# Side-chain substitutions in a minibinder against a Comamonadaceae antitoxin-domain protein

The starting design is a helical minibinder of 69 residues. It rests its second and third helices, and the loop between them, against its target, an antitoxin Xre/MbcA/ParS-like toxin-binding domain-containing protein from Comamonadaceae.

Target sequence: MRMTSNQVLTHSALRAGALLGLSHAALAQALGLDQSTASAMEHGLAELQGDTPSGQLALTLIKIYQSLTANVGGDEQACKQWVCSHNTGLVGTPALLMQSEGGLNAVLAYLQSMDAPQGR

Starting design: SEEEELRRRARRAMRNPENQRLARRMIASYFGIDPDDIEADPDFLAEIMLLLSVDPAEQRAMLDRLRPA

Predicted structure:
């Protein structure tokens, strides 16, 4: 009984980053956080706020994780492989693109454009 | 729009504590949180529940099976 909405958002974003195989530095960069804030967050000393830019980026990251895991049938290793591999459709590595300005939204839009039945 | 309608329905449904419990279990299964540790407000639970259900048809089906507010 100790996780508020912001704490759930923070935990879920940290978990999504880990499940996608992002380093702590890559996750901080993707969320637009400086290193001291990101470190505090990982140690439970700070939290995201849902109505801030970093909080909104965290929601986008969580949706990327959900969309990607749905596309690969829940295969955690496939998610990590996809994130770290060159993608011809994005013309880049998703992990690196996520760290660029607007990159989380671009990766999400790409995954949503692929949300057609995958023959399953 | 359909997204706004689904968001409104989800927020209304989350006024019912039984539906809040279901949303907490969904979040817990995705992120390895003990659902009894989640104290998030109903509007946040509604947002996350929809976010974790990527297909609008699946979202509608899920909302149709929830308890009334």
């Amino acid at each position: 009984m100790r996780m508020t909405s912001n704490q759930v958002l923070t935990h879920s974003a940290l978990r999504a980053g880990a499940l996608l195989g992002l380093s702590h530095a890559a996750l901080a960069q993707a969320l637009g956080l400086d290193q001291s804030t990101a470190s505090a967050m990982e140690h439970g000393l700070a939290e995201l706020q849902g109505d801030t830019p970093s909080g909104q980026l965290a929601l986008t990251l969580i949706k990327i994780y959900q969309s990607l895991t749905a596309n690969v049938g829940g295969d955690e290793q496939a998610c990590k492989q996809w994130v770290c591999s060159h993608n011809t459709g994005l013309v880049g590595t998703p992990a690196l693109l996520m760290q660029s300005e607007g990159g989380l939204n671009a990766v999400l839009a790409y995954l949503q454009s692929m949300d057609a039945p995958q023959g399953r | 729009s359909e997204e706004e309608e689904l968001r409104r329905r989800a927020r209304r449904a989350m006024r019912n504590p039984e539906n809040q419990r279901l949303a907490r279990r969904m979040i817990a299964s995705y992120f390895g949180i003990d659902p009894d540790d989640i104290e998030a407000d109903p509007d946040f639970l509604a947002e996350i529940m929809l976010l974790l259900s990527v297909d609008p048809a699946e979202q509608r089906a899920m909302l149709d099976r929830l308890r009334p507010a």

All structures and binding outcomes described here are computed predictions, and none has been measured.

On binder helix 2, Tyr30 lies against target Tyr65 and Gln66, while Phe31 sits among target Ser12, Arg15, Ile62 and Tyr65. The following loop runs along the target's N-terminus. On helix 3, Phe44 covers target Ser5, Val8 and Leu9, and Leu51 meets the target helix around Ile62. Each mutant is made from the template, meaning the best design so far.

## Phenylalanine in place of Leu51, isoleucine in place of Leu52

Binder Leu51 touches target Leu59, Ile62 and Lys63, and its neighbor Leu52 touches target Gln66. Swapped into the template, phenylalanine and isoleucine impair predicted binding.

The mutant finds no reliable docking arrangement. The ring may crowd the target, or β-branched isoleucine may suit the helix poorly. The starting design remains the template.

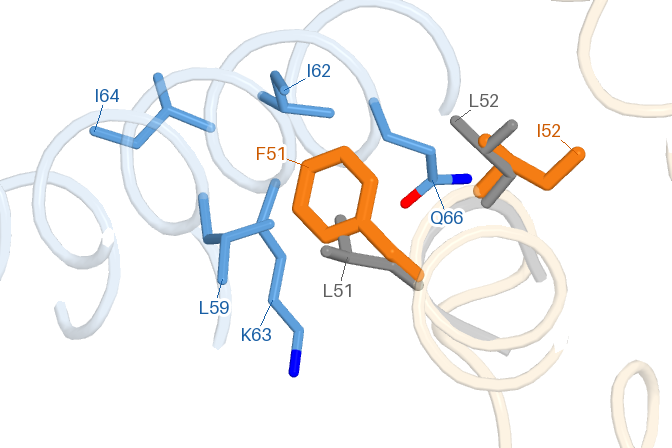
Phe51 and Ile52, overlaid on the earlier pose near target Leu59, Ile62, Lys63 and Gln66, with old side chains gray, new ones orange and target residues blue. In every panel, a dashed line is a polar contact in that particular model; only those that persist from model to model count as bonds in the text.

## Phenylalanine in place of Ile48

Binder Ile48 only grazes target Leu59. Relative to the template, phenylalanine here strengthens the modeled association.

The ring reaches target Ser12, Leu59 and Ile62, probably filling a largely nonpolar space between two helices that isoleucine leaves open. This mutant becomes the template.

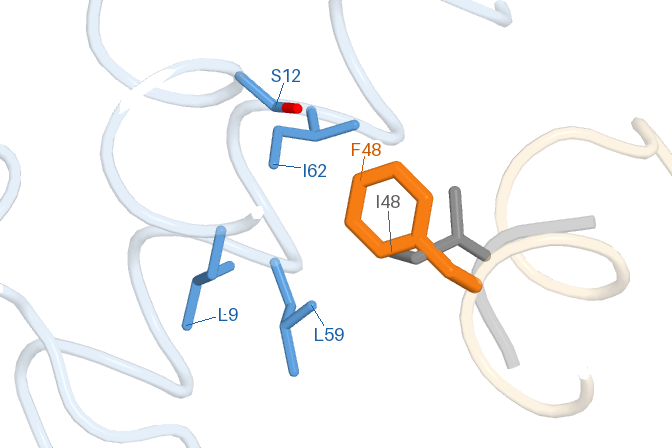
Phenylalanine in place of Ile48, with target Leu9, Ser12, Leu59 and Ile62.

## Lysine in place of Tyr30, alanine in place of Leu51

In this template, Tyr30 rests on target Gln66, and Leu51 on target Leu59, Ile62 and Lys63. The predicted outcome of introducing lysine and alanine is a gain in binding.

Lys30 lies along target Tyr65 and hydrogen-bonds to Gln66, while Ala51 touches only target Lys63. Binder Val54 gains contact with target Ser67 and Gln112. Lysine's carbon stem and polar tip seem suited to their neighbors, and alanine may let the helix settle closer, but neither can be credited alone. Both are carried forward.

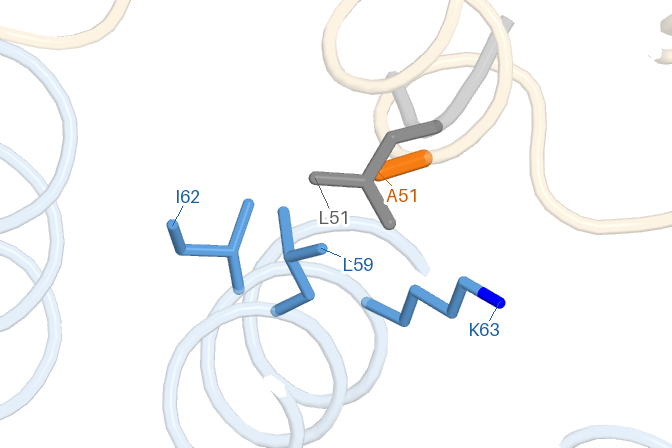
Alanine in place of Leu51, with target Leu59, Ile62 and Lys63.

## Asparagine in place of Phe44, glutamine in place of Phe48

Binder Phe44 covers target Ser5, Val8 and Leu9, and Phe48 covers target Ser12 and Ile62. Modeling suggests that exchanging both rings for amides greatly loosens binding.

No dependable complex emerges, plausibly because smaller, polar groups cannot bury this nonpolar surface. The template stands.

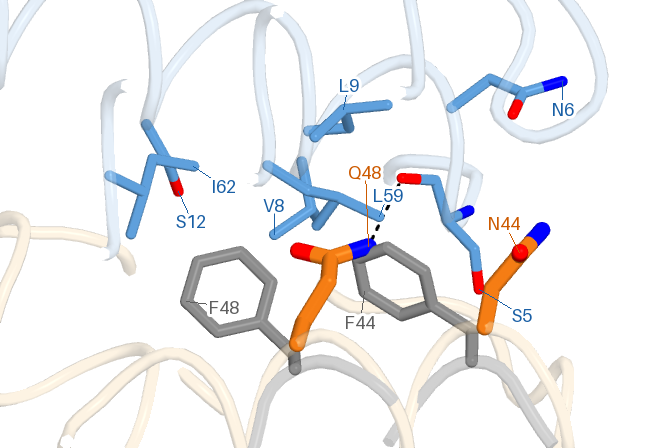
Asn44 and Gln48, with target Ser5, Val8, Leu9, Ser12 and Ile62.

## Asparagine in place of Lys30, phenylalanine in place of Ala51

Binder Lys30 engages target Tyr65 and Gln66, and Ala51 touches target Lys63. Compared with the template, the asparagine and phenylalanine pair is predicted to reduce affinity sharply.

Asn30 keeps the hydrogen bond to target Gln66 but loses Tyr65. Phe51 meets target Leu59 and Lys63, yet binder Phe31 loses target Ile62 and binder Val54 loses target Gln112. Bulk at position 51 may displace neighboring packing, although the shorter residue at 30 could also matter. Neither is kept.

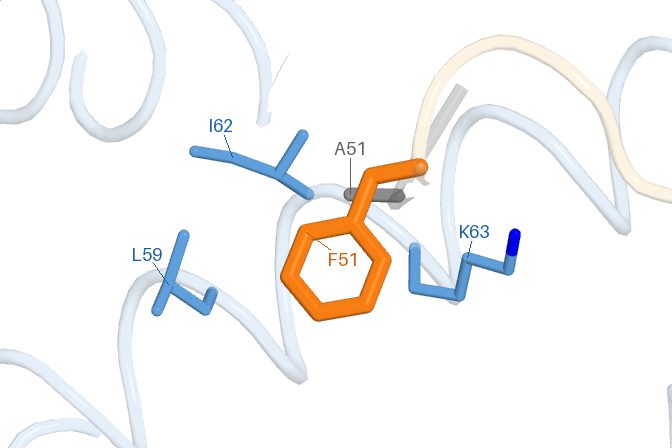
Phenylalanine in place of Ala51, with target Leu59, Ile62 and Lys63.

## Aspartate in place of Phe31, leucine in place of Glu39

Binder Phe31 nestles among target Ser12, Arg15, Ile62 and Tyr65, while Glu39 shares a backbone hydrogen bond with target Met3. Placed in the template, aspartate and leucine severely impair computed binding.

The binder's placement becomes uncertain. Burying a carboxylate near target Ile62 is a likely cost, though the leucine may contribute. Both are discarded.

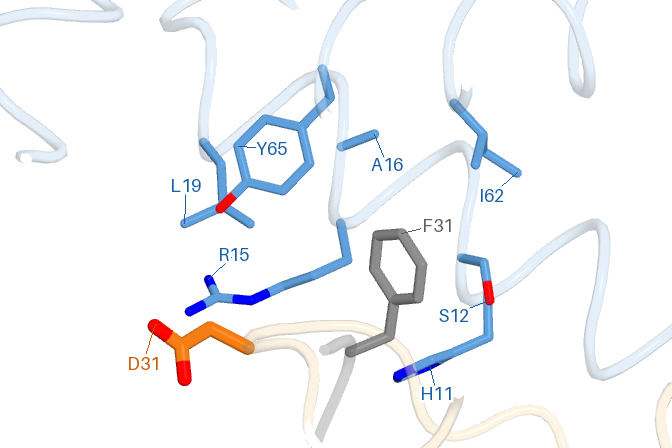
Aspartate in place of Phe31, overlaid on the earlier pose near target Ser12, Arg15, Ile62 and Tyr65.

## Asparagine in place of Phe44

Here asparagine alone replaces the binder ring that covers target Ser5, Val8 and Leu9. Relative to the template, it greatly weakens the predicted association.

Even with Phe48 present, no trustworthy docking results. The nonpolar packing of Phe44 therefore appears to anchor the binder, and the template retains it.

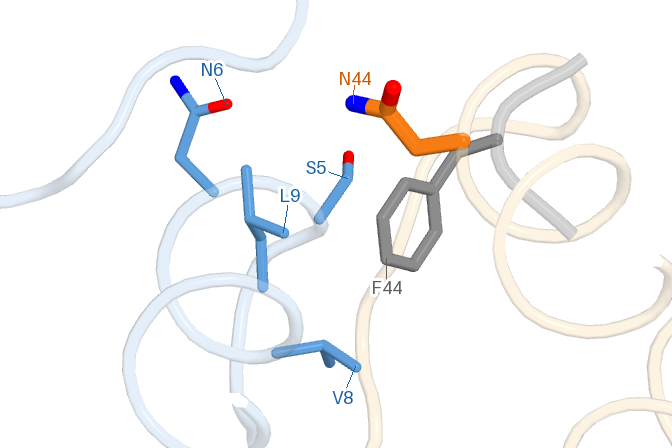
Asparagine in place of Phe44, with target Ser5, Asn6, Val8 and Leu9.

## Glutamine in place of Asp37, alanine in place of Phe44

Binder Asp37 hydrogen-bonds to the target backbone at Met1 and Met3, and Phe44 occupies its patch around target Val8. The computed outcome of glutamine and alanine together is a large loss of binding.

Again the complex is poorly defined. Removing the ring could explain this by itself, so glutamine's effect remains unknown. The template is unchanged.

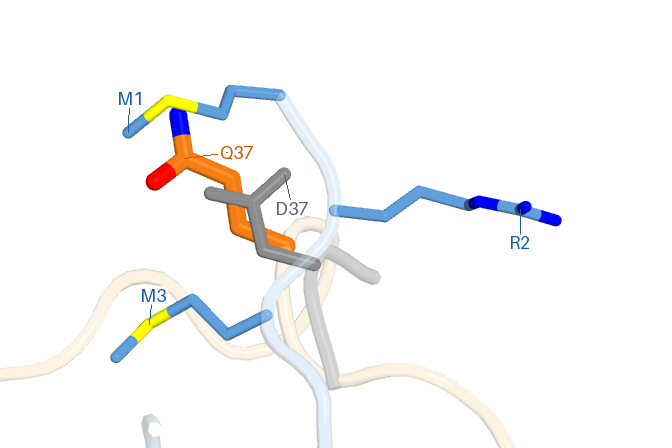
Glutamine in place of Asp37, with target Met1, Arg2 and Met3.

## Glycine in place of Ala28, histidine in place of Gly32

Neither Ala28, in binder helix 2, nor Gly32, in the following loop, touches the target consistently. The modeled complex suggests that glycine and histidine at these respective positions tighten binding.

His32 lies against target Arg15 and hydrogen-bonds to it, as a neutral imidazole can. Gly28 makes no lasting contact. Histidine offers the visible explanation, but an indirect effect of glycine cannot be excluded. Both enter the template.

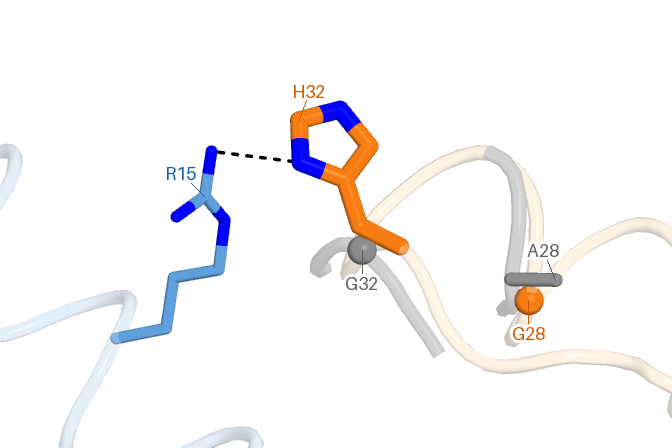
Histidine in place of Gly32 and glycine in place of Ala28, with target Arg15.

## Threonine in place of Phe44, tyrosine in place of Phe48

The two binder rings together cover target Ser5, Val8, Leu9, Ser12 and Ile62. Compared with the template, threonine and tyrosine are predicted to reduce affinity steeply.

The mutant lacks a convincing binding mode, like the others without Phe44. Tyrosine's added hydroxyl therefore cannot be judged separately. Both phenylalanines stay.

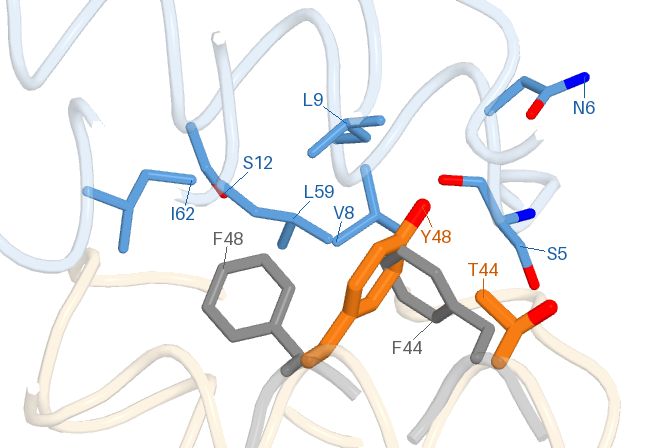
Thr44 and Tyr48, overlaid on the earlier pose near target Val8, Leu9, Ser12 and Ile62.

## Leucine in place of Glu47, glutamine in place of Leu52

Binder Glu47 only brushes target Leu59, and the backbone of Leu52 hydrogen-bonds to target Gln66. Swapped into the template, leucine and glutamine strongly impair predicted binding.

Leu47 touches target Gly50, and Gln52 hydrogen-bonds to target Lys63 and, through its backbone, Gln112. However, binder His32 loses target Arg15, and Lys30 loses target Tyr65. The binder seems to shift, making new contacts at the expense of established ones. Neither mutation is retained.

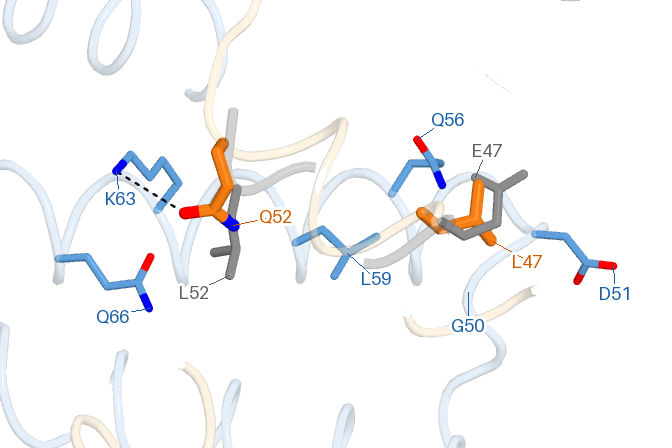
Leu47 and Gln52 near target Gly50, Leu59, Lys63 and Gln66, with the old binder overlaid on the new pose.

## Asparagine in place of Glu39, serine in place of Phe48

Binder Glu39 now touches target Thr4 and hydrogen-bonds to Met3 and Ser5, while Phe48 meets target Ser12 and Ile62. Relative to the template, asparagine and serine greatly weaken the modeled association.

Asn39 keeps the backbone bond to target Met3 but trades Thr4 and Ser5 for Arg2. Ser48 makes no consistent contact. The vacated ring space is a probable cost, perhaps compounded by the altered loop bonds. The template stands.

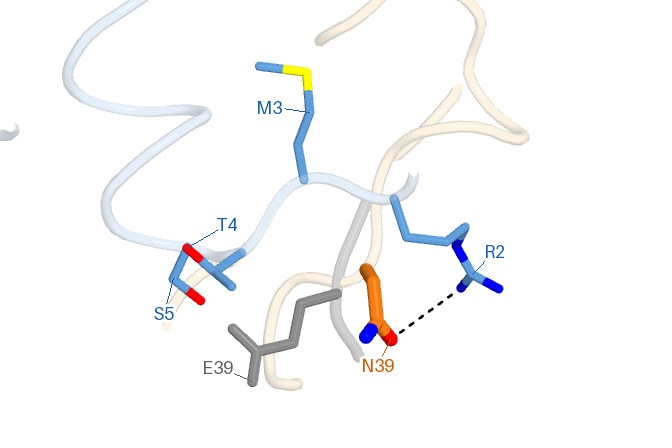
Asparagine in place of Glu39, with target Arg2, Met3, Thr4 and Ser5.

## Tyrosine in place of Lys30, methionine in place of Ile38

Binder Lys30 contacts target Tyr65 and Gln66, and Ile38 rests on target Val8. The expected outcome of tyrosine and methionine here is a large loss of binding.

Tyr30 touches target Gln66 without lysine's hydrogen bond. Met38 keeps target Val8 and adds a backbone bond to Arg2, but binder Asp37 loses its bond to target Met1, and Val54 leaves target Gln66 and Gln112. Both ends of the interface appear disturbed, and either mutation could be responsible. Neither is kept.

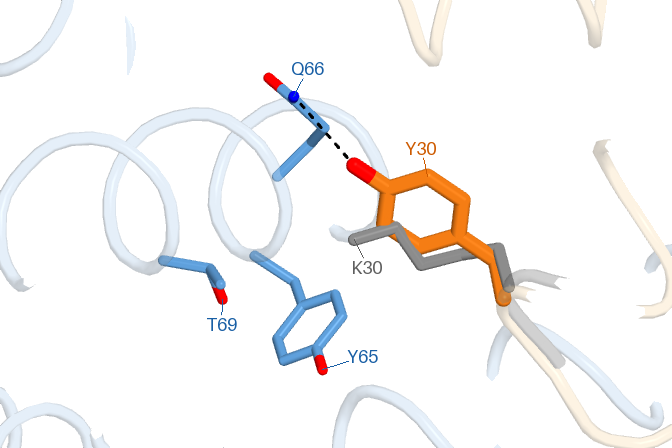
Tyrosine in place of Lys30, with target Tyr65, Gln66 and Thr69.

## Threonine in place of Phe31

Binder Phe31 contacts target Ser12, Arg15, Ile62 and Tyr65, and its backbone bonds to target His11. The modeled complex suggests that threonine leaves binding about the same.

Thr31 keeps only the backbone bond. Binder Lys30 exchanges target Tyr65 and Gln66 for a backbone bond to Arg15, while binder Ile33 and Phe48 both gain target Val8. This rearrangement may compensate for the missing ring. Without a clear gain, the template keeps Phe31.

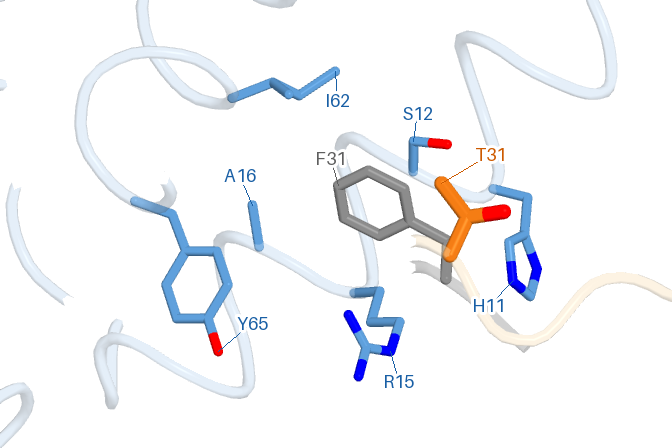
Threonine in place of Phe31, with target His11, Ser12, Arg15, Ile62 and Tyr65.

## Phenylalanine in place of Ile38

Ile38 sits in the binder loop against target Val8. Compared with the template, phenylalanine here is predicted to reduce affinity sharply.

Phe38 touches target Met3 as well as Val8, but binder Asp37 loses target Met1, and Phe31 loses target Tyr65. The ring probably wedges the loop out of position, so Ile38 stays.

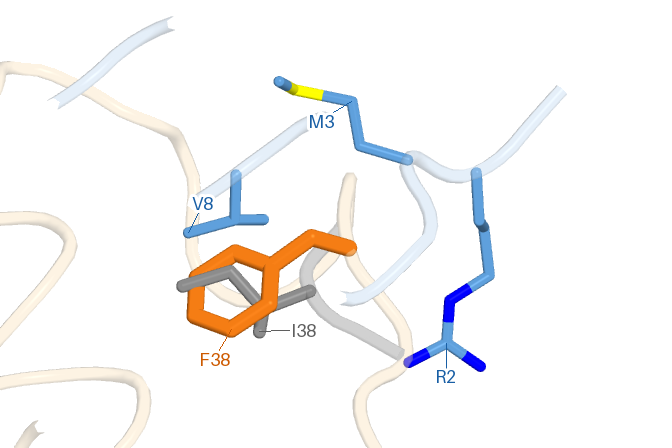
Phenylalanine in place of Ile38, with target Arg2, Met3 and Val8.

## Proline in place of Asp36, phenylalanine in place of Leu50

Binder Asp36 skims target Arg2, and Leu50 has no persistent target contact. Introduced into the template, proline and phenylalanine impair computed binding.

Pro36 and Phe50 scarcely reach target Arg2 and Lys63, respectively, and binder Val54 loses target Gln112. These small differences do not clearly explain the decline. Both mutations are dropped.

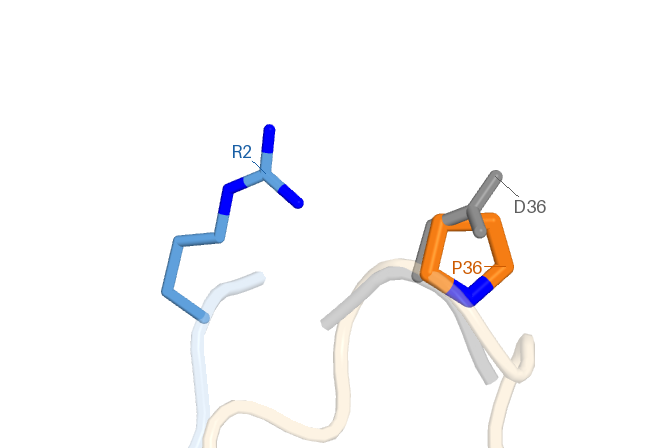
Proline in place of Asp36, with target Arg2.

## Leucine in place of Phe31, glutamate in place of Pro56

Binder Phe31 spans target Ser12, Arg15, Ile62 and Tyr65, whereas Pro56, in helix 4, makes no regular contact. Relative to the template, leucine and glutamate greatly weaken the predicted association.

Leu31 touches only target Ser12, and Glu56 gains no steady partner. Binder Lys30 loses target Tyr65 and Gln66, and His32 loses its packing against target Arg15. Since threonine is tolerated, ring loss alone is an insufficient explanation. The missing backbone bond to target His11, or the removal of proline, may matter. The template is unchanged.

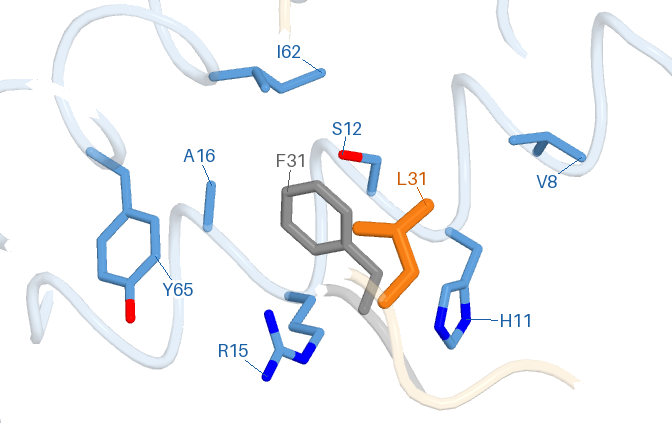
Leucine in place of Phe31, with target His11, Ser12, Arg15, Ile62 and Tyr65.

## The final design and what the target favors

The best design of the series carries Gly28, Lys30, His32, Phe48 and Ala51. It is predicted to bind far better than the starting design, and its interface is modeled with confidence.

Final design: SEEEELRRRARRAMRNPENQRLARRMIGSKFHIDPDDIEADPDFLAEFMLALSVDPAEQRAMLDRLRPA

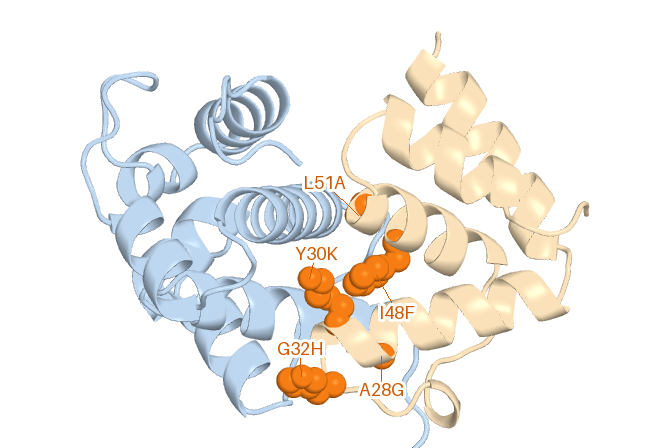
The whole final complex, with the target pale blue, the binder pale orange and side chains that differ from the start as orange spheres.

The predictions favor two phenylalanines on binder helix 3, one at 44 over target Val8 and Leu9 and one at 48 against target Ser12 and Ile62. Single mutations support both. In the loop, they favor isoleucine at 38, flanked by Asp37 and Glu39, which hydrogen-bond along the target's N-terminus, although neither acid is varied alone.

Paired mutations support lysine at 30 beside target Tyr65 and Gln66, histidine at 32 against target Arg15, and a small side chain at 51 facing target Lys63. Position 31 accepts phenylalanine or threonine, both of which preserve the backbone bond to target His11.

The predictions disfavor small or polar residues at 44 and an aromatic ring at 38. Less certainly, they disfavor polar residues at 48, bulk at 51, and aspartate or leucine at 31. Added bulk fares best where it fills open space and leaves the neighboring contacts in place.